# Designing a minibinder for a DUF4377 domain protein

The target is a DUF4377 domain-containing protein from Alistipes indistinctus.

Target sequence: MNPRKLILIFGAIILFCSCKKDENDKVIFYTVASEKVYRYGAFGEVPYYVVKEKNDNDWKVLRNDIQGFFDYERGYEYRVAVAKIHVKEPMQDASPIEYHLLYIISKTLKDSENLPPIRWENP

Starting binder: SEEREELIEAARDEFRREAGGAEDGDAARLFDDFFDKVEEAKNADEIVEAAIEFQRKAEEFARSSKDPEKFKDAFLKFQRFIRALRRLELSEEQ

Here is the predicted structure of the unmutated complex.
Amino acid sequence: MNPRKLILIFGAIILFCSCKKDENDKVIFYTVASEKVYRYGAFGEVPYYVVKEKNDNDWKVLRNDIQGFFDYERGYEYRVAVAKIHVKEPMQDASPIEYHLLYIISKTLKDSENLPPIRWENP
Amino acid sequence: SEEREELIEAARDEFRREAGGAEDGDAARLFDDFFDKVEEAKNADEIVEAAIEFQRKAEEFARSSKDPEKFKDAFLKFQRFIRALRRLELSEEQ
């Protein structure tokens, strides 16, 4: 990378750090299970992340997507920081809550144990 | 907080692996100085101040580096770390 490209990258850091819109988000640290579970949706089975927080003994199905988690791979257990965002003016049929991936803390080749059923029997 | 320490240590370890081979001590020192300052930061404003100071030093370092391209991925990930840490600090201040 030539020096001018590095300067452009570093210049963006200042602009990024001065944005106040991100100040009201809550940050949650999740352990994300090595498999998603499938539940029935309007157009067939829908995959959901399975998560737990630091002090939780039980996994829970996260009914909202974790946006930006494009590199999720089955077979790995993750530790992540996510932003929980309350949408200020949600569309009429949209969830008022969004989860956005902030940082992948770790990615470990591991089969998560004691997960909820991978597929729920009938609705 | 334990979560704050967890985030900082994970990022420090990641940046060491990406920014430096064993022989690039100046780059490693630059990052370690930054992470020491964010560990000591008392609020989100001090995190921003540490990030700005790091940016200035990193730009000077990159200008003198013989191979600045090898740091590209570490610097791009730095932006994500600062955003995450700043958001975490603001969340914990409530």

Every structure and outcome here is a computed prediction, and none has been checked by experiment.

## F15->D and P68->V

Binder F15 grazes target Y103, and P68 grazes target M1 and L6. What do F15->D and P68->V do to the starting design?

Prediction: The design ranks far worse, with no reliable placement on the target. Such faint contacts explain little, though replacing an aromatic ring with a charge may disturb the binder's fold.

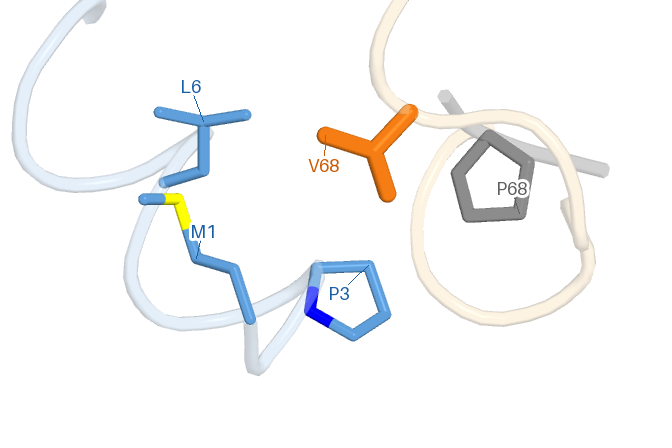
P68->V near target M1, P3 and L6, with the old side chain gray, the new one orange and target residues blue. Dashes in these pictures mark polar contacts in a single prediction; the text follows the consensus of the predictions, so the two can differ.

## P68->H, E69->P and F75->M

Binder P68 skims target M1 and L6, E69 hydrogen-bonds to the M1 backbone, and F75 rests against L6 and F10. How do P68->H, E69->P and F75->M fare?

Prediction: They rank worse. H68 and P69 make no lasting contact, and M75 keeps only target F10. Weaker anchoring may be responsible, although binder D67 takes over the hydrogen bond.

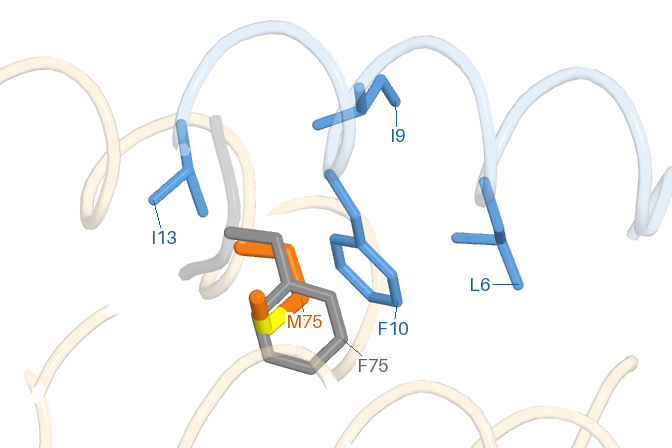
F75->M beside target L6, I9, F10 and I13.

## A11->I, R83->A and L90->I

Binder A11 sits against target Y103, R83 meets F16, and L90 brushes E23. What follows from A11->I, R83->A and L90->I?

Prediction: The ranking is far worse, and no convincing complex forms. Isoleucine may crowd target Y103, but the mutations cannot be separated.

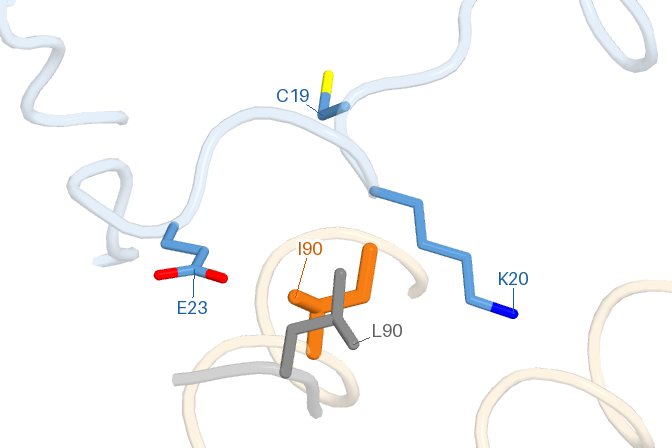
L90->I near target C19, K20 and E23.

## F75->Y and L90->M

Binder F75 leans on target L6 and F10, while L90 hardly reaches E23. Do F75->Y and L90->M change the ranking?

Prediction: It stays about level, and the starting design remains the current lead. The binder repositions, with Y75 meeting target I9 and M90 meeting K21. These gains may offset lost contacts with target L6 and F10.

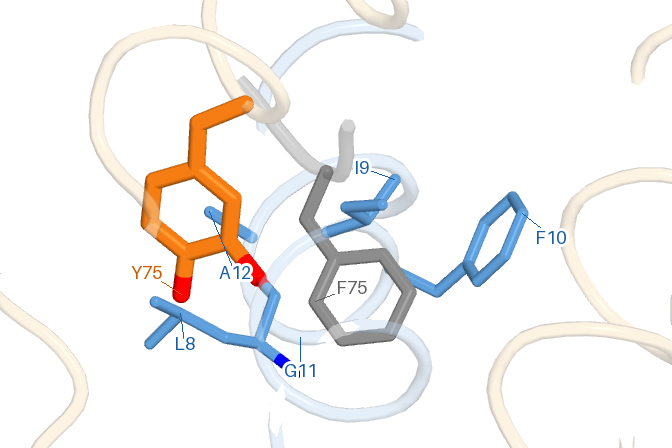
F75->Y in an overlay with target L8, I9, F10, G11 and A12.

## E6->F and F81->Y

Binder E6 forms a salt bridge with target R79 and touches I105, while F81 lies against Y103. What happens with E6->F and F81->Y?

Prediction: This design ranks far worse and has no dependable binding arrangement. Phenylalanine cannot make the salt bridge, a plausible cost, though the added hydroxyl at 81 may also matter.

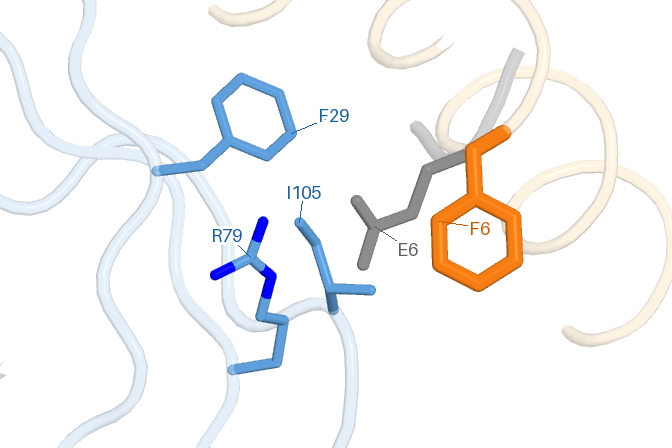
E6->F with target F29, R79 and I105.

## K72->A, F78->H and R83->Q

Binder K72, F78 and R83 touch target M1, I13 and F16, respectively. Where do K72->A, F78->H and R83->Q leave the design?

Prediction: It ranks far worse, without a credible docked position. Each mutation removes nonpolar surface, which may weaken packing against the target or within the binder.

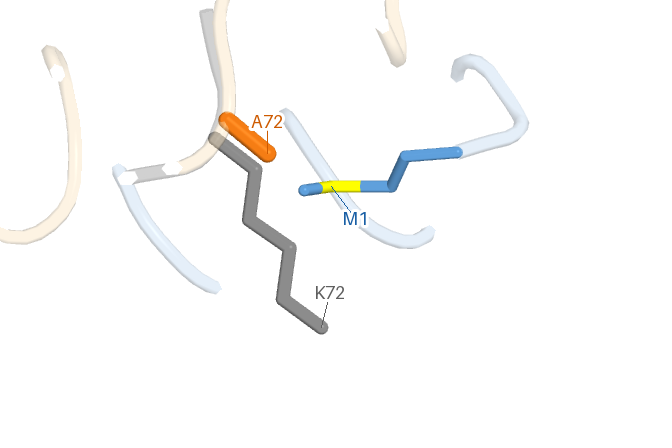
K72->A near target M1.

## A11->G

The methyl group of binder A11 presses against target Y103. What does removing it with A11->G do?

Prediction: The design ranks better and becomes the current lead. G11 only grazes Y103, and binder helix 3 loses contacts with target L6, F10 and I14. Glycine usually destabilizes a helix, but here it may give the tyrosine ring useful room.

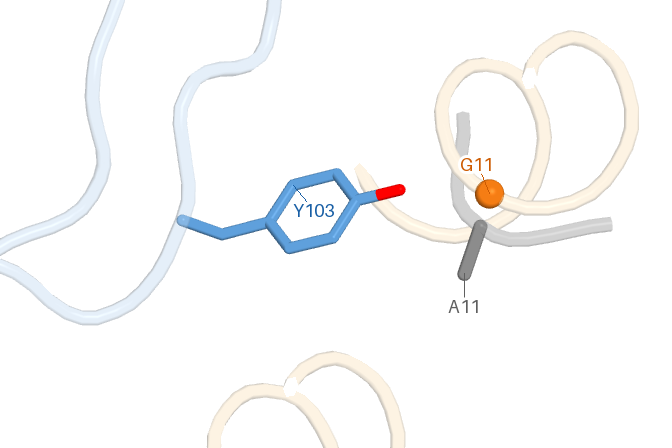
A11->G beside target Y103.

## E3->K, E6->D and R86->I

Binder E3 touches target F29. E6 pairs with R79 and lies against F29 and I105, while R86 skims S18, C19 and D22. How do E3->K, E6->D and R86->I compare?

Prediction: They rank far worse. The binder moves, K3 gains a hydrogen bond to the target V27 backbone, and I86 loses touch. D6 keeps the salt bridge but not the packing, suggesting that charge alone may be insufficient there.

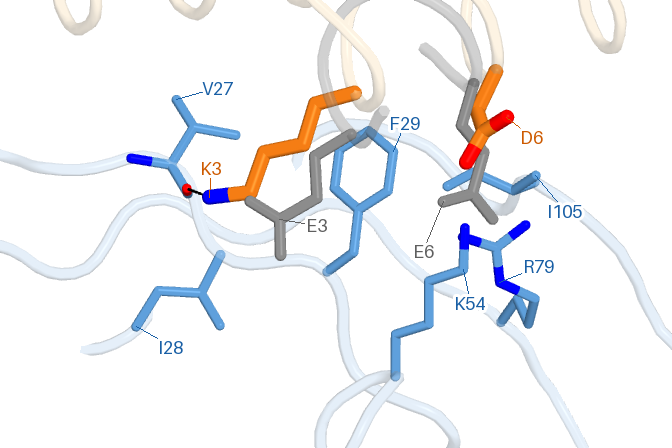
E6->D and E3->K with target V27, F29, K54, R79 and I105.

## A10->L, R87->F and Q94->S

Binder A10 fits against target I105, R87 pairs with D25 and touches V27 and L102, and Q94 has no regular partner. What comes of A10->L, R87->F and Q94->S?

Prediction: The result ranks far worse, and its placement is uncertain. Leucine or a rigid ring may be too bulky for these spots.

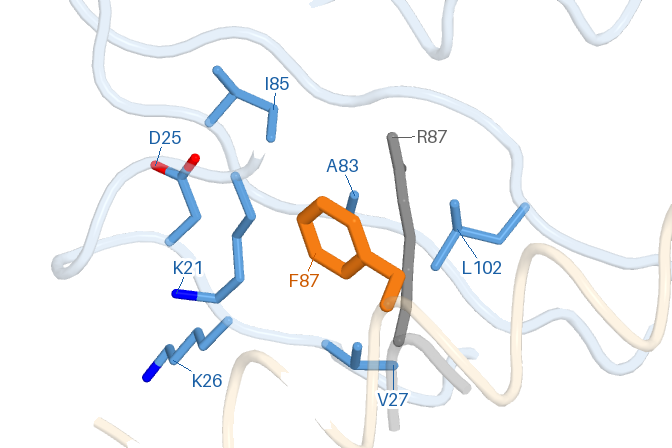
R87->F among target K21, D25, V27 and L102.

## Q55->E, R83->G and S91->D

Binder Q55 hydrogen-bonds to the target F10 backbone, R83 now has no stable partner, and S91 brushes D25, K26 and V27. What about Q55->E, R83->G and S91->D?

Prediction: Together they rank better, giving a new current lead. D91 forms a salt bridge with target K21, touches K26 and V27, and hydrogen-bonds to the V27 backbone. E55 and G83 make only glancing contacts, so D91 is the likeliest contributor, though it is not tested alone.

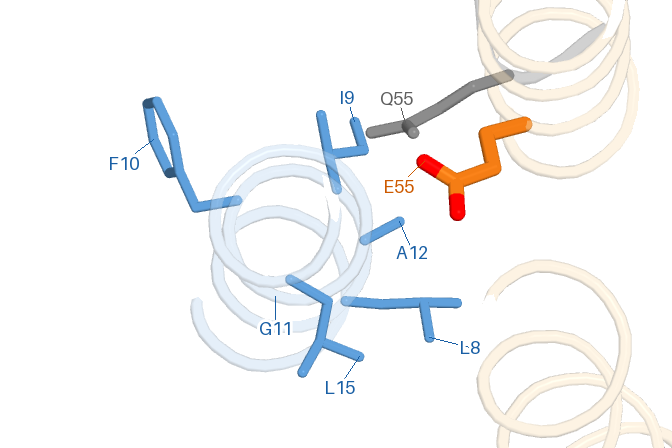
Q55->E near target L8, F10 and A12.

## E55->I

Binder E55 only just reaches target L8 and A12. How does a nonpolar side chain, E55->I, fare here?

Prediction: It ranks worse. I55 settles against target G11, and the binder moves, bringing its R63 near target R4. Repulsion between these arginines may outweigh the added packing.

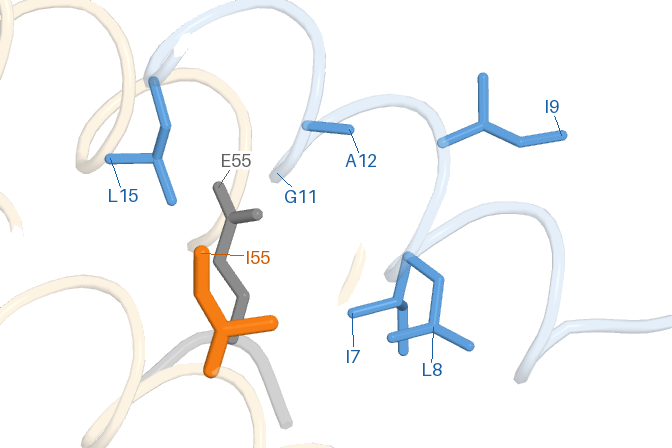
E55->I near target L8, G11, A12 and L15.

## E6->L, K72->Q and I82->D

Binder E6 contacts target F29, R79 and I105, K72 has no consistent partner, and I82 grazes F16. What is the effect of E6->L, K72->Q and I82->D?

Prediction: The design ranks far worse, although Q72 reaches target M1. L6 in the binder keeps F29 and I105 but loses the salt bridge, so packing alone may be insufficient too. D82 also puts a charge near nonpolar target I13.

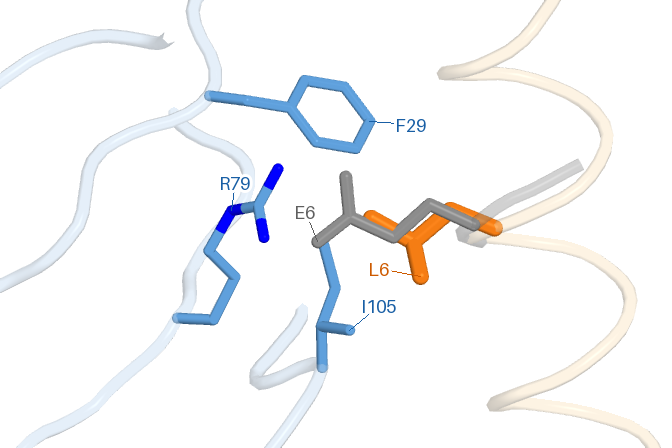
E6->L with target F29, R79 and I105.

## E55->Q and D91->E

Binder E55 skims target L8 and A12, while D91 engages K21, K26 and V27. How do the conservative mutations E55->Q and D91->E perform?

Prediction: They rank far worse, even though Q55 regains its hydrogen bond to target F10. E91 keeps the V27 backbone bond but loses the K21 salt bridge, perhaps because the longer side chain misplaces its charge.

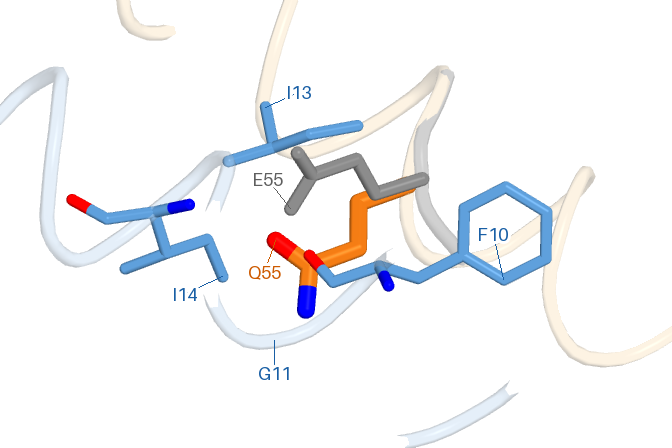
E55->Q in an overlay with target F10, G11, I13 and I14.

## L7->I and R80->F

Binder L7 nestles against target F29 and Y103, and R80 brushes L102 and Y103. What do L7->I and R80->F bring?

Prediction: A far worse ranking follows, with no trustworthy complex. Isoleucine branches closer to the backbone and may fit the aromatic rings poorly, or F80 may crowd them.

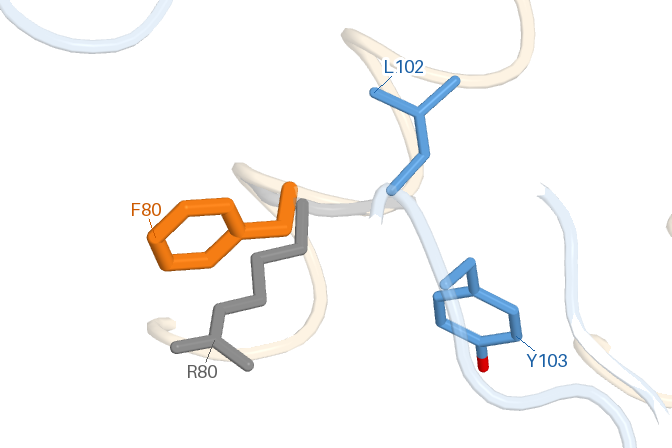
R80->F beside target L102 and Y103.

## Q79->E, R86->A and D91->S

Binder Q79 grazes target G11 and A12, R86 hydrogen-bonds to the C19 backbone, and D91 pairs with K21. Where do Q79->E, R86->A and D91->S rank?

Prediction: They rank worse. E79 reaches target I9, but the hydrogen bond and salt bridge disappear. The binder also slides, loosening helix 1 from target Y103 and I105. These losses probably exceed the gain.

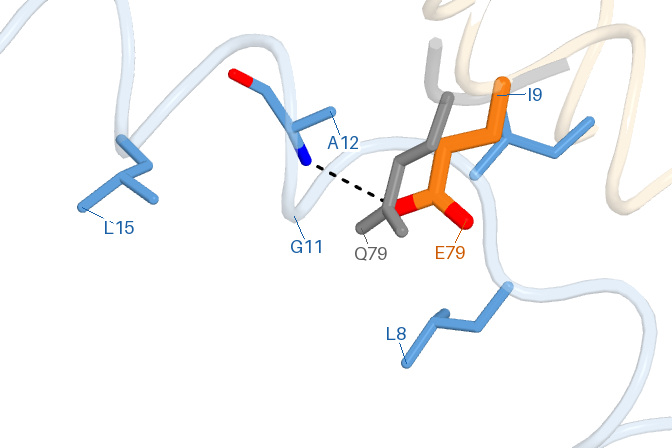
Q79->E near target I9, G11 and A12.

## F75->Y and R87->M

In the current lead, binder F75 has no persistent contact, and R87 lies against target L102. Do F75->Y and R87->M make a difference?

Prediction: The ranking is essentially unchanged, so neither is kept. Y75 stays disengaged, while M87 touches target K21, V27, A83 and L102. A flexible nonpolar chain seems tolerated, but its extra contacts bring no evident benefit.

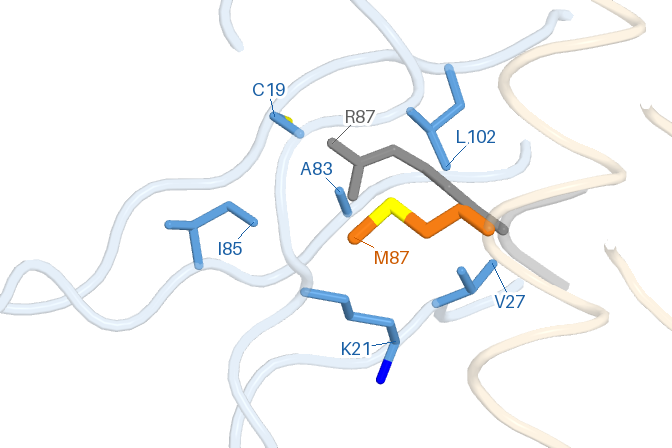
R87->M among target K21, V27, A83 and L102.

## E3->F, E59->D and I82->V

Binder E3 rests on target F29, while E59 and I82 lightly touch K5 and F16. What results from E3->F, E59->D and I82->V?

Prediction: This combination ranks far worse. F3 contacts target F29 and K54, while D59 and V82 fall out of reach. Binder E6 and L7 lose packing on target I105 and Y103, suggesting that the ring may displace helix 1.

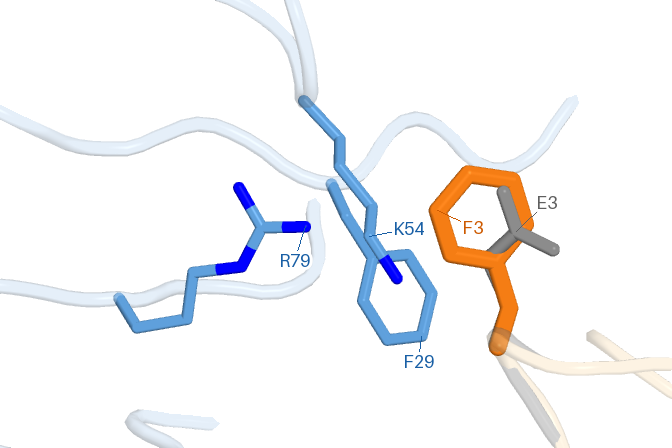
E3->F with target F29, K54 and R79.

## E3->Q, E14->A and D91->F

Binder E3 touches target F29, E14 hydrogen-bonds to Y103, and D91 engages K21, K26 and V27. How does the design respond to E3->Q, E14->A and D91->F?

Prediction: It ranks far worse and finds no well-defined position. The side chains at 14 and 91 can no longer make polar bonds, which probably contributes.

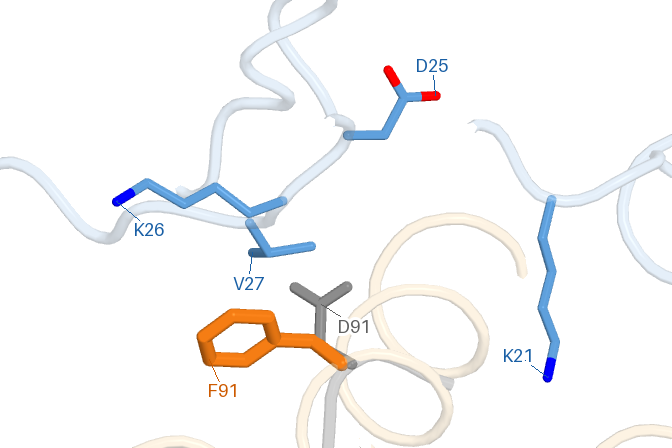
D91->F near target K21, D25, K26 and V27.

## E14->D and D36->K

Binder E14 hydrogen-bonds to target Y103, while D36 in helix 2 makes no lasting target contact. What do E14->D and D36->K do?

Prediction: The design ranks better and becomes the current lead. D14 keeps the hydrogen bond and now lies against Y103, as does binder R80. The shorter acid may allow a closer fit, though an indirect effect of K36, still off the interface, cannot be excluded.

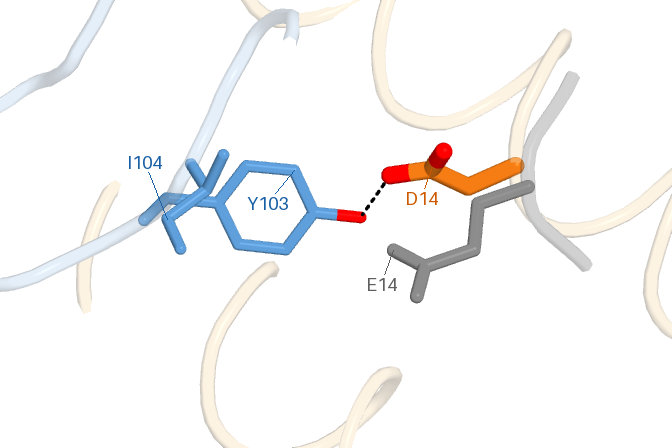
E14->D beside target Y103 and I104.

## What does this target want from a binder?

The best design carries A11->G, E14->D, D36->K, Q55->E, R83->G and S91->D. It ranks far better than the start, with a confidently predicted interface.

Final binder: SEEREELIEAGRDDFRREAGGAEDGDAARLFDDFFKKVEEAKNADEIVEAAIEFERKAEEFARSSKDPEKFKDAFLKFQRFIGALRRLELDEEQ

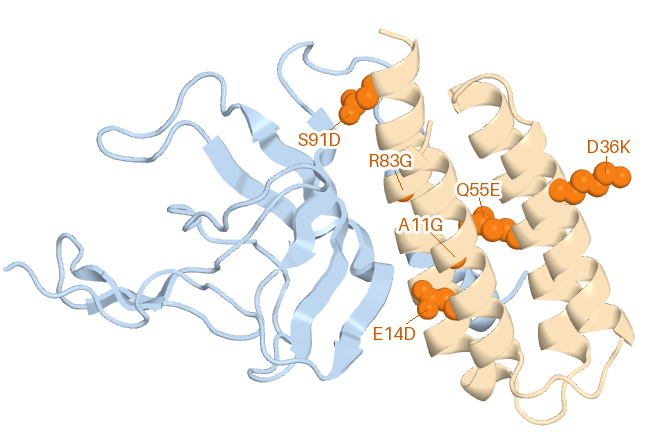
The final complex, with the target pale blue, the binder pale orange and side chains that differ from the start shown as orange spheres.

The predictions favor binder helices 1 and 4 covering the target's strand residues V27, F29, L102, Y103 and I105. Binder L7, F81 and L88 supply nonpolar bulk, with small alanines at 10 and 84. Around target Y103, the favored binder residues are glycine at 11, the only gain from a lone mutation, and a short hydrogen-bond acceptor at 14.

Acidic binder residues border this patch: E2 pairs with target K54, E6 with R79, and D91 with K21. Glutamate at 6 and aspartate at 91 appear to combine the needed charge and reach, although their replacements always come with other mutations. Binder positions 75 and 87 seem to tolerate tyrosine and methionine, respectively.

The predictions argue against adding bulk at binder positions 3, 10 and 11, giving up the acidic anchors, or pursuing nonpolar contact at 55. Extra contacts with the target's N-terminal segment do not reliably help, and the favored design keeps little of that surface.